Client: The target is large ribosomal subunit protein uL6: MSRIGKAPIQIPGAVKVNVKGDTVQIEGPKGKLSQSFHPDMVIELEDGVLTVKRPSDSRDHRSLHGLTRALLNNMVVGVSDGFTRVLLIEGVGYRAEMKGSTLVLNVGYSHPVEFAPPKDVKYEVEDRGKKIIVSGIDKQVVGELAALIRKQRPPEPYKGKGVRYEGEYVRRKAGKAGKV

The starting minibinder is: GKSEEELKEELEFSKEQLKFFEELIKKYQKKSKEAGDAILFIAKMMARQYKRSIREYEEELEKRRKEKEEEEQ

This is the structural model for those sequences.
């Protein structure tokens, strides 16, 4: 049913794939990922093309088929191109900075908030501390880290002061200057 | 300087964050996925930071309470 579950995954020349049972290891220029999938899903590598086959057309198998293909594609893209999320900081006195490889947020608290990078993650700060770039090979990790960073001071509804995703819509309240 | 009210708000936020990250630790502690390992790493680090911050906020608020009592005679 899902087109994602049917589309073949073209393996870039710099990417190596090793399928062992229901475990797939994928290595590329940016790193190596390994994941196990539902044992009913048949994962095959042939002539530089990775495909996923389901044993039936049941609703559960169709759902697992699409999910498995999407996750495999993310692994291939992650080790070849990588994933990136961009956060923006608004507010006078709010900024991020780097302390070695550690991200440091100054967002109005009496103390800075620090994020050491986990394995295969890199933080960068640009725009004089107003832009944070989170990069990594695992799409889920990059996304969850970006969400945790934003959570430290989400944008407030009057001036949008805080940490937001690039392109995030921030709902604004009208007209209550001087309250909270 | 932060006002006493602002410090109390930051303390309350810090307690909420600690609770969130402690729950995140519990969620990922028994999972053996590479993505889960990264999130567990961050959650433990954040929990330690907020525990320290909570202590510091509570100490500052107590210091200010004692100073007020001394001024009141």
């Amino acid at each position: 049913m899902s087109r994602i579950g049917k589309a073949p995954i073209q393996i870039p020349g710099a990417v190596k794939v090793n399928v062992k049972g229901d475990t797939v290891q994928i290595e590329g220029p940016k790193g190596k990922l390994s994941q196990s999938f539902h044992p009913d899903m048949v994962i095959e590598l042939e002539d530089g093309v990775l495909t996923v086959k389901r044993p039936s057309d049941s609703r559960d198998h169709r759902s697992l088929h699409g999910l498995t293909r999407a996750l495999l594609n993310n692994m291939v893209v992650g080790v070849s191109d990588g994933f990136t999320r961009v956060l923006l900081i608004e507010g006078v006195g709010y900024r991020a900075e780097m302390k070695g490889s550690t991200l440091v947020l100054n967002v109005g608290y009496s103390h800075p908030v620090e994020f050491a990078p986990p394995k295969d993650v890199k933080y960068e700060v640009e725009d004089r501390g107003k832009k944070i770039i989170v990069s990594g090979i695992d799409k889920q990790v990059v996304g969850e880290l970006a969400a945790l960073i934003r959570k430290q001071r989400p944008p407030e509804p009057y001036k949008g002061k805080g940490v937001r995703y690039e392109g995030e819509y921030v709902r604004r309240k009208a007209g209550k200057a001087g309250k909270v | 300087g932060k006002s006493e009210e602002e410090l109390k708000e930051e303390l309350e936020f810090s307690k909420e964050q600690l609770k969130f990250f402690e729950e995140l630790i519990k969620k990922y502690q028994k999972k053996s996925k590479e993505a889960g390992d990264a999130i567990l790493f961050i959650a433990k680090m954040m929990a330690r930071q907020y525990k320290r911050s909570i202590r510091e906020y509570e100490e500052e608020l107590e210091k200010r309470r004692k100073e007020k009592e001394e001024e009141e005679q």

Consultant: All structures and binding effects here are computed, and however plausible, none has been measured.

Client: What does Lys2Met do to the binder?

Consultant: It brings a large predicted loss. Lys2, in the binder's opening loop, hydrogen-bonds to the backbone of target Gly108. Methionine lacks lysine's charged, hydrogen-bonding tip, but the variant has no reliable modelled placement, so the cause is uncertain. The starting design remains the baseline.

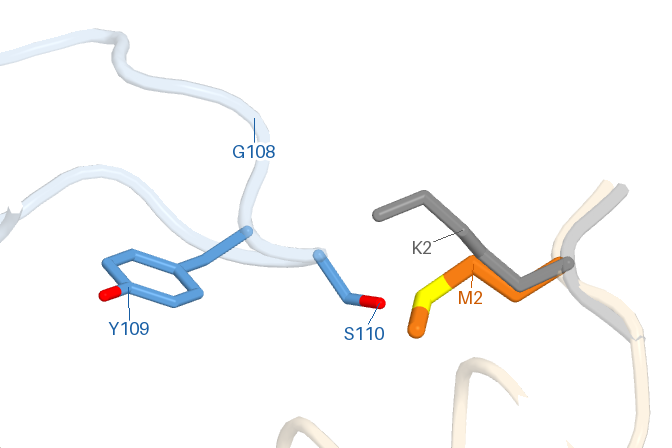
Lys2Met near target Gly108, Tyr109 and Ser110, overlaid on the starting pose, with the old side chain gray, the new one orange and target residues blue. These views use one predicted model apiece and draw its polar contacts as dashes; the text counts only contacts that most of the models share.

Client: What about Ala35Arg, Gln49Asp and Tyr57Phe together?

Consultant: This variant ranks far worse and is dropped. In the baseline, Ala35 in a loop grazes target Val141. On the second helix, Gln49 rests against target Glu114 and hydrogen-bonds to its backbone, while Tyr57 lies against target Ser110 and His111. Aspartate might be repelled by Glu114, but with no trustworthy pose, no single replacement can be blamed.

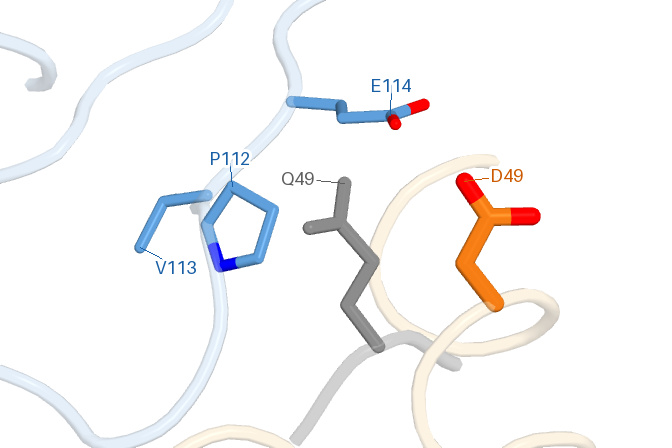
Gln49Asp beside target Pro112, Val113 and Glu114.

Client: And Glu10His, on the first helix?

Consultant: Predicted affinity rises, and this becomes the baseline. Glu10 lies against target Tyr109 and hydrogen-bonds to Ser110 and its backbone, whereas histidine keeps only the Tyr109 contact here. Binder Lys2 also trades its Gly108 bond for contact with Ser110. A ring may suit the neighboring tyrosine, but the contacts don't really explain the gain.

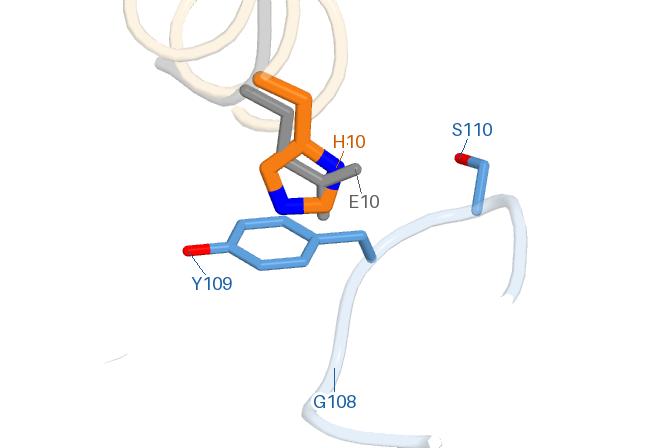
Glu10His with target Gly108, Tyr109 and Ser110.

Client: How does Lys2Pro with Tyr28Lys fare?

Consultant: The modelled interface improves, and both replacements are carried forward. On the first helix, Tyr28's hydrogen bond to target Glu144 gives way to a salt bridge from lysine, and binder Ile39 gains contact with target Leu145. Pro2 only brushes Ser110, so lysine is evidently dispensable there. The charge pairing is a plausible source of the gain, though neither replacement is tested alone.

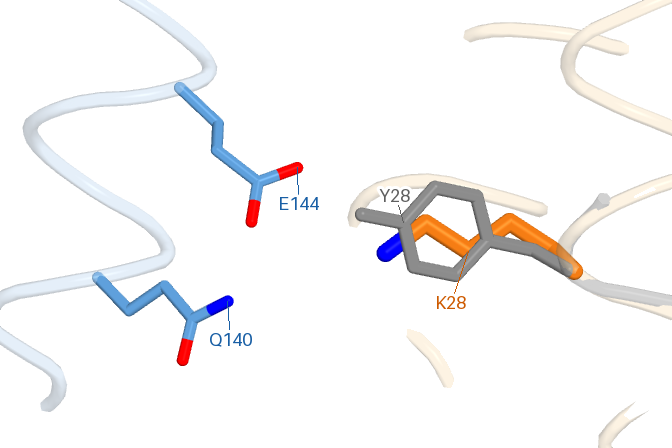
Tyr28Lys near target Gln140 and Glu144.

Client: What happens with Pro2Glu, Ser3Thr and Phe13Arg?

Consultant: The variant is predicted to bind worse, so the baseline stays. Glu2 sits against target Ser110 and hydrogen-bonds to it, while position 3 has no lasting contact either way. On the first helix, Phe13 lies against target Tyr109 and Gln152; arginine keeps both contacts and adds hydrogen bonds to Tyr109 and the Gln152 backbone. These added bonds leave the loss unexplained.

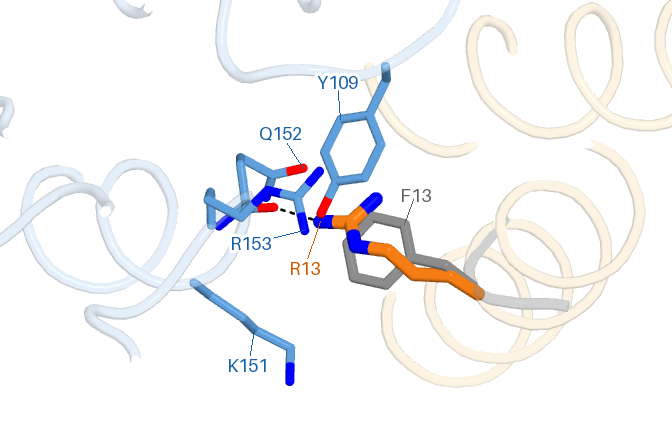
Phe13Arg among target Tyr109, Lys151, Gln152 and Arg153.

Client: Suppose Phe13Arg comes with Ile42Val and Met45Gln instead?

Consultant: That gives a predicted gain, and all three enter the baseline. Arg13 hydrogen-bonds to target Tyr109 and to both the side chain and backbone of Gln152. On the second helix, the smaller Val42 keeps isoleucine's hydrophobic contacts with target Phe115, Pro118 and Leu145. Met45 rests on target Phe115 and Ala116; glutamine stays against Ala116 and hydrogen-bonds to the backbone of Glu114 and Ala116. Binder Met46 loses touch with target Val113. Glutamine's amide, both donor and acceptor, seems suited to exposed backbone, but the credit belongs to the set.

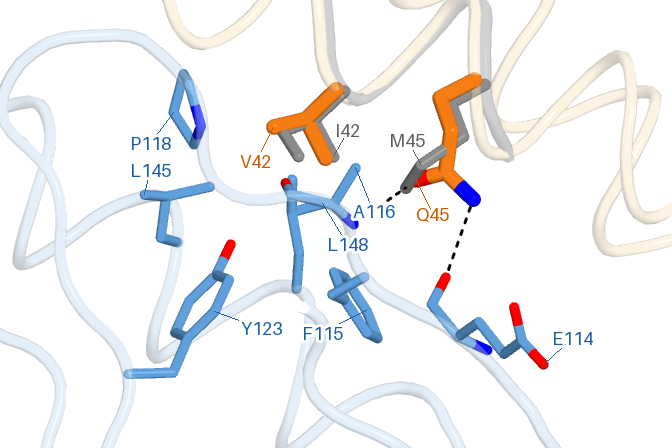
Ile42Val and Met45Gln with target Glu114, Phe115, Ala116, Pro118 and Leu145.

Client: What does Gln17Met do?

Consultant: Predicted binding is essentially unchanged, and Gln17 stays. Either side chain reaches from the first helix to just skim target Lys151 and Gln152, which may be why polarity matters little here.

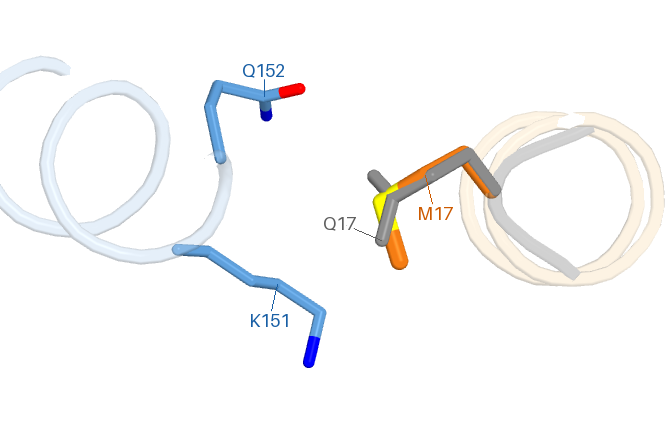
Gln17Met near target Lys151 and Gln152.

Client: How about His10Glu, Phe21Tyr and Ser53Ala?

Consultant: The variant ranks about level, so it is not adopted. In the current baseline His10 hydrogen-bonds to target Ser110 as well as touching Tyr109, and glutamate does the same. Tyr21, on the first helix, keeps phenylalanine's contact with target Leu148 and adds a hydrogen bond to Gln152. On the second helix, Ala53 cannot make serine's bond to target His111, and binder Glu56 also lets go of that residue. Binder Tyr57 gains bonds to Ser110 and His111 but stops packing against Ser110. The gains and losses may cancel.

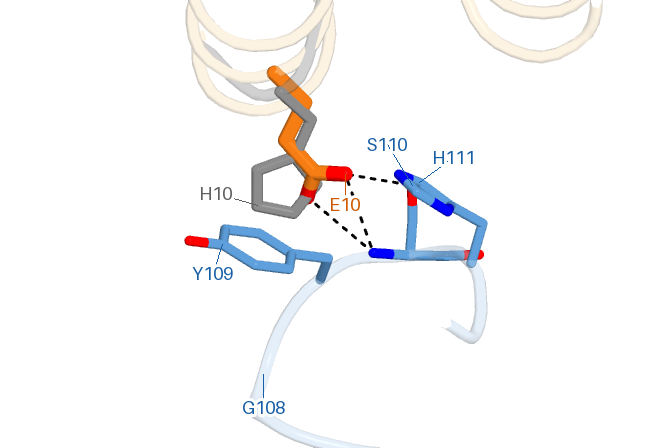
His10Glu beside target Gly108, Tyr109, Ser110 and His111.

Client: And Gln17Met combined with Ile39Leu and Gln49Asn?

Consultant: Predicted affinity falls, and the baseline holds. Met17 now rests on target Lys151. Ile39, on the second helix, touches target Val141, Glu144 and Leu145, but the differently branched leucine misses Val141. Asn49, one carbon shorter than glutamine, loses the Val113 contact and the Glu114 backbone bond. Binder Leu24 also leaves target Leu148, and Gln45 no longer packs against Ala116. Since Gln17Met alone is neutral, poorer fit at 39 or 49 is the likelier cause.

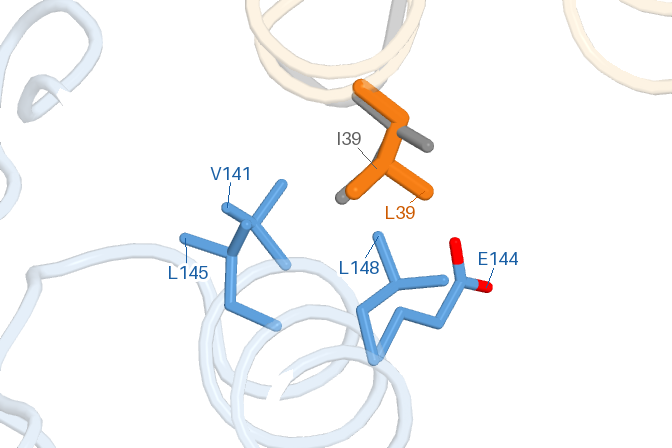
Ile39Leu with target Val141, Glu144, Leu145 and Leu148.

Client: What comes of Arg13Val with Gln49Phe?

Consultant: The modelled interface deteriorates sharply, and neither is kept. Val13 still touches target Tyr109 but makes none of arginine's hydrogen bonds. Phe49 lies against target His111, Pro112 and Val113, giving up the Glu114 backbone bond. Nonpolar contact appears a poor substitute for these bonds, though the two effects cannot be separated.

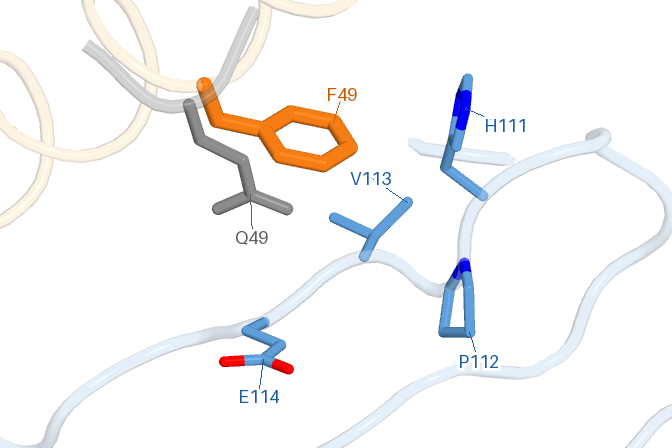
Gln49Phe alongside target His111, Pro112, Val113 and Glu114.

Client: What about Ala38Phe with Ile39Leu?

Consultant: This pair is predicted to bind much worse and is set aside. Ala38, on the second helix, sits against target Pro118 and Val141; phenylalanine touches both and reaches Lys119. Leu39, however, retains only Glu144, binder Leu24 leaves Leu148, and Gln45 loses its hold on Ala116. The ring may wedge the helix away, although leucine could share the blame.

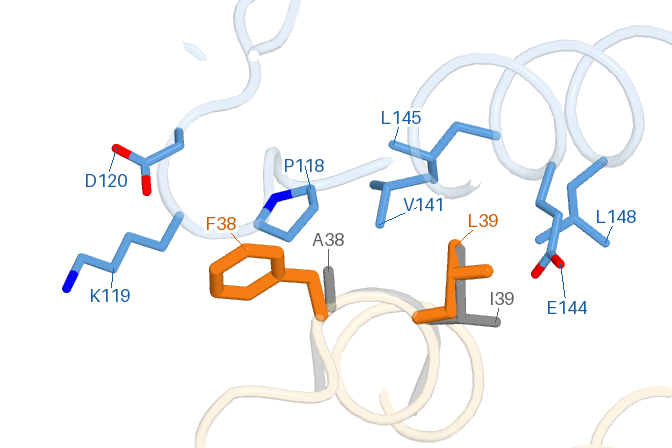
Ala38Phe and Ile39Leu near target Pro118, Lys119, Val141, Glu144 and Leu145.

Client: How does Tyr57Asp compare?

Consultant: There is no clear predicted change, so Tyr57 remains. Aspartate replaces the ring's packing against target Ser110 and His111 with hydrogen bonds to both. Binder His10 loses a Ser110 bond and gains one to the Gly108 backbone, while Ser53 touches His111 without bonding. This target loop seems to accept either kind of partner.

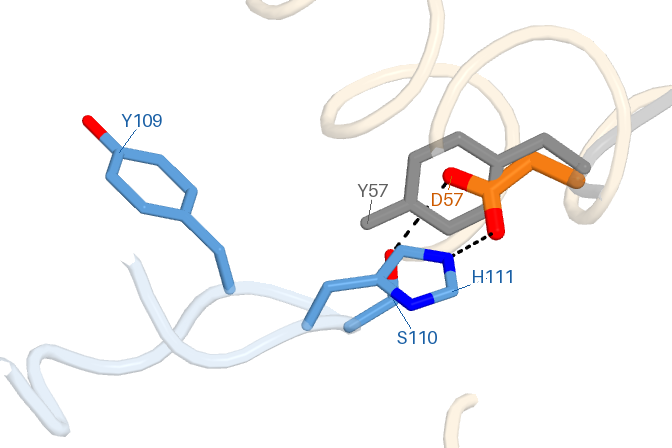
Tyr57Asp with target Tyr109, Ser110 and His111.

Client: And Arg13Tyr together with Tyr57Asp?

Consultant: The result is a predicted loss, and the baseline stands. Tyr13 keeps the contact with target Tyr109 and the Gln152 backbone bond, but loses arginine's bonds to both side chains. Asp57 bonds only to His111, and binder His10 and Ser53 each lose a bond, as they do with Tyr57Asp alone. Because that replacement is neutral by itself, suspicion falls on Tyr13, whose hydroxyl cannot match arginine's several donors.

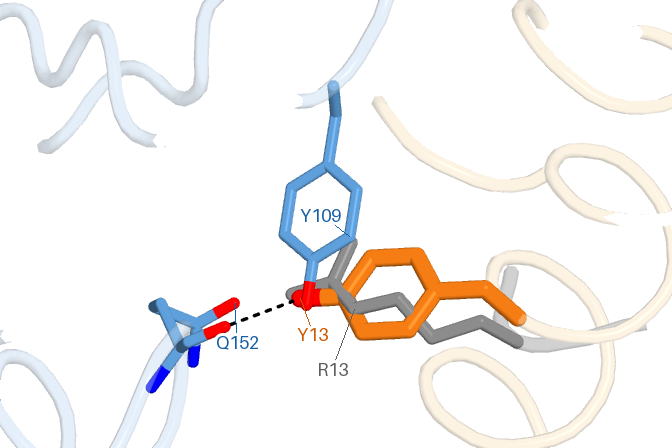
Arg13Tyr by target Tyr109 and Gln152.

Client: What is the effect of Ser53Thr?

Consultant: It ranks about the same, and serine stays. Threonine, with its extra methyl group, rests against target His111 instead of hydrogen-bonding to it, suggesting that this bond is not critical.

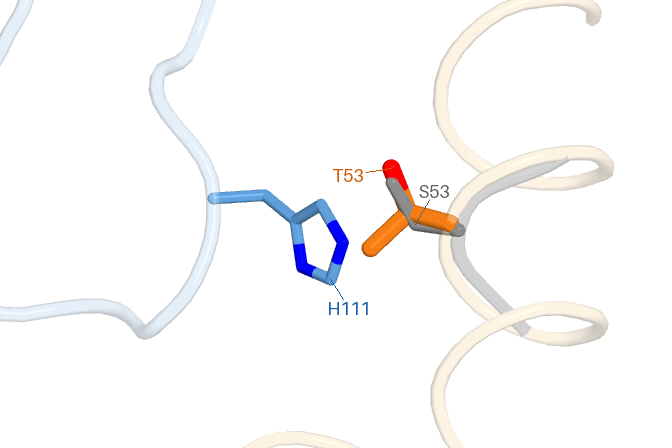
Ser53Thr next to target His111.

Client: And Ala38Met?

Consultant: It ranks worse and is not taken up. Methionine touches target Pro118 and Val141 just as alanine does, but binder Gln45 loses its bond to the Ala116 backbone. Phenylalanine at 38 accompanies the same loss, so bulk here probably disturbs how the second helix sits.

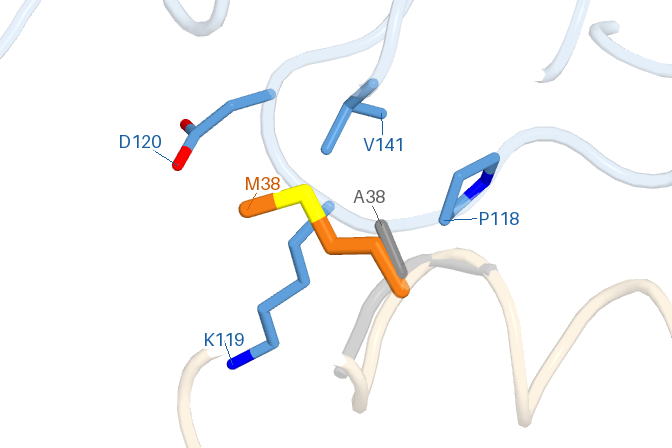
Ala38Met near target Pro118, Lys119, Asp120 and Val141.

Client: Which design is best overall?

Consultant: The one carrying Lys2Pro, Glu10His, Phe13Arg, Tyr28Lys, Ile42Val and Met45Gln. It ranks far better than the start, with a confidently modelled interface. Its sequence is: GPSEEELKEHLERSKEQLKFFEELIKKKQKKSKEAGDAILFVAKQMARQYKRSIREYEEELEKRRKEKEEEEQ

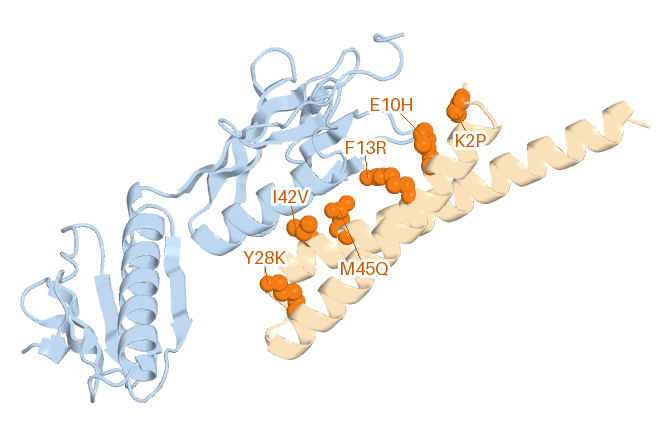
The final complex, with the target pale blue, the binder pale orange and side chains that differ from the start as orange spheres.

Client: So what does this target want from a binder?

Consultant: The predictions favor a snug hydrophobic center with polar partners around it. Binder Phe20, Phe21 and Leu24 cover target Leu148, while Ala38, Ile39, Phe41, Val42 and Met46 fit the surface formed by Phe115, Pro118, Val141 and Leu145. Several of these are never varied, so their role is inferred from contacts.

Around that center, the favored design has histidine at 10 by target Tyr109 and Ser110, arginine at 13 bridging Tyr109 and Gln152, lysine at 28 facing Glu144, and glutamines at 45 and 49 bonding to the backbone of Glu114 and Ala116. Positions 17, 53 and 57 tolerate the single replacements tried.

The predictions argue against bulk at 38 and methionine at 2. Less firmly, because these come in combinations, they disfavor leucine at 39, valine or tyrosine in place of Arg13, and shorter or aromatic side chains at 49.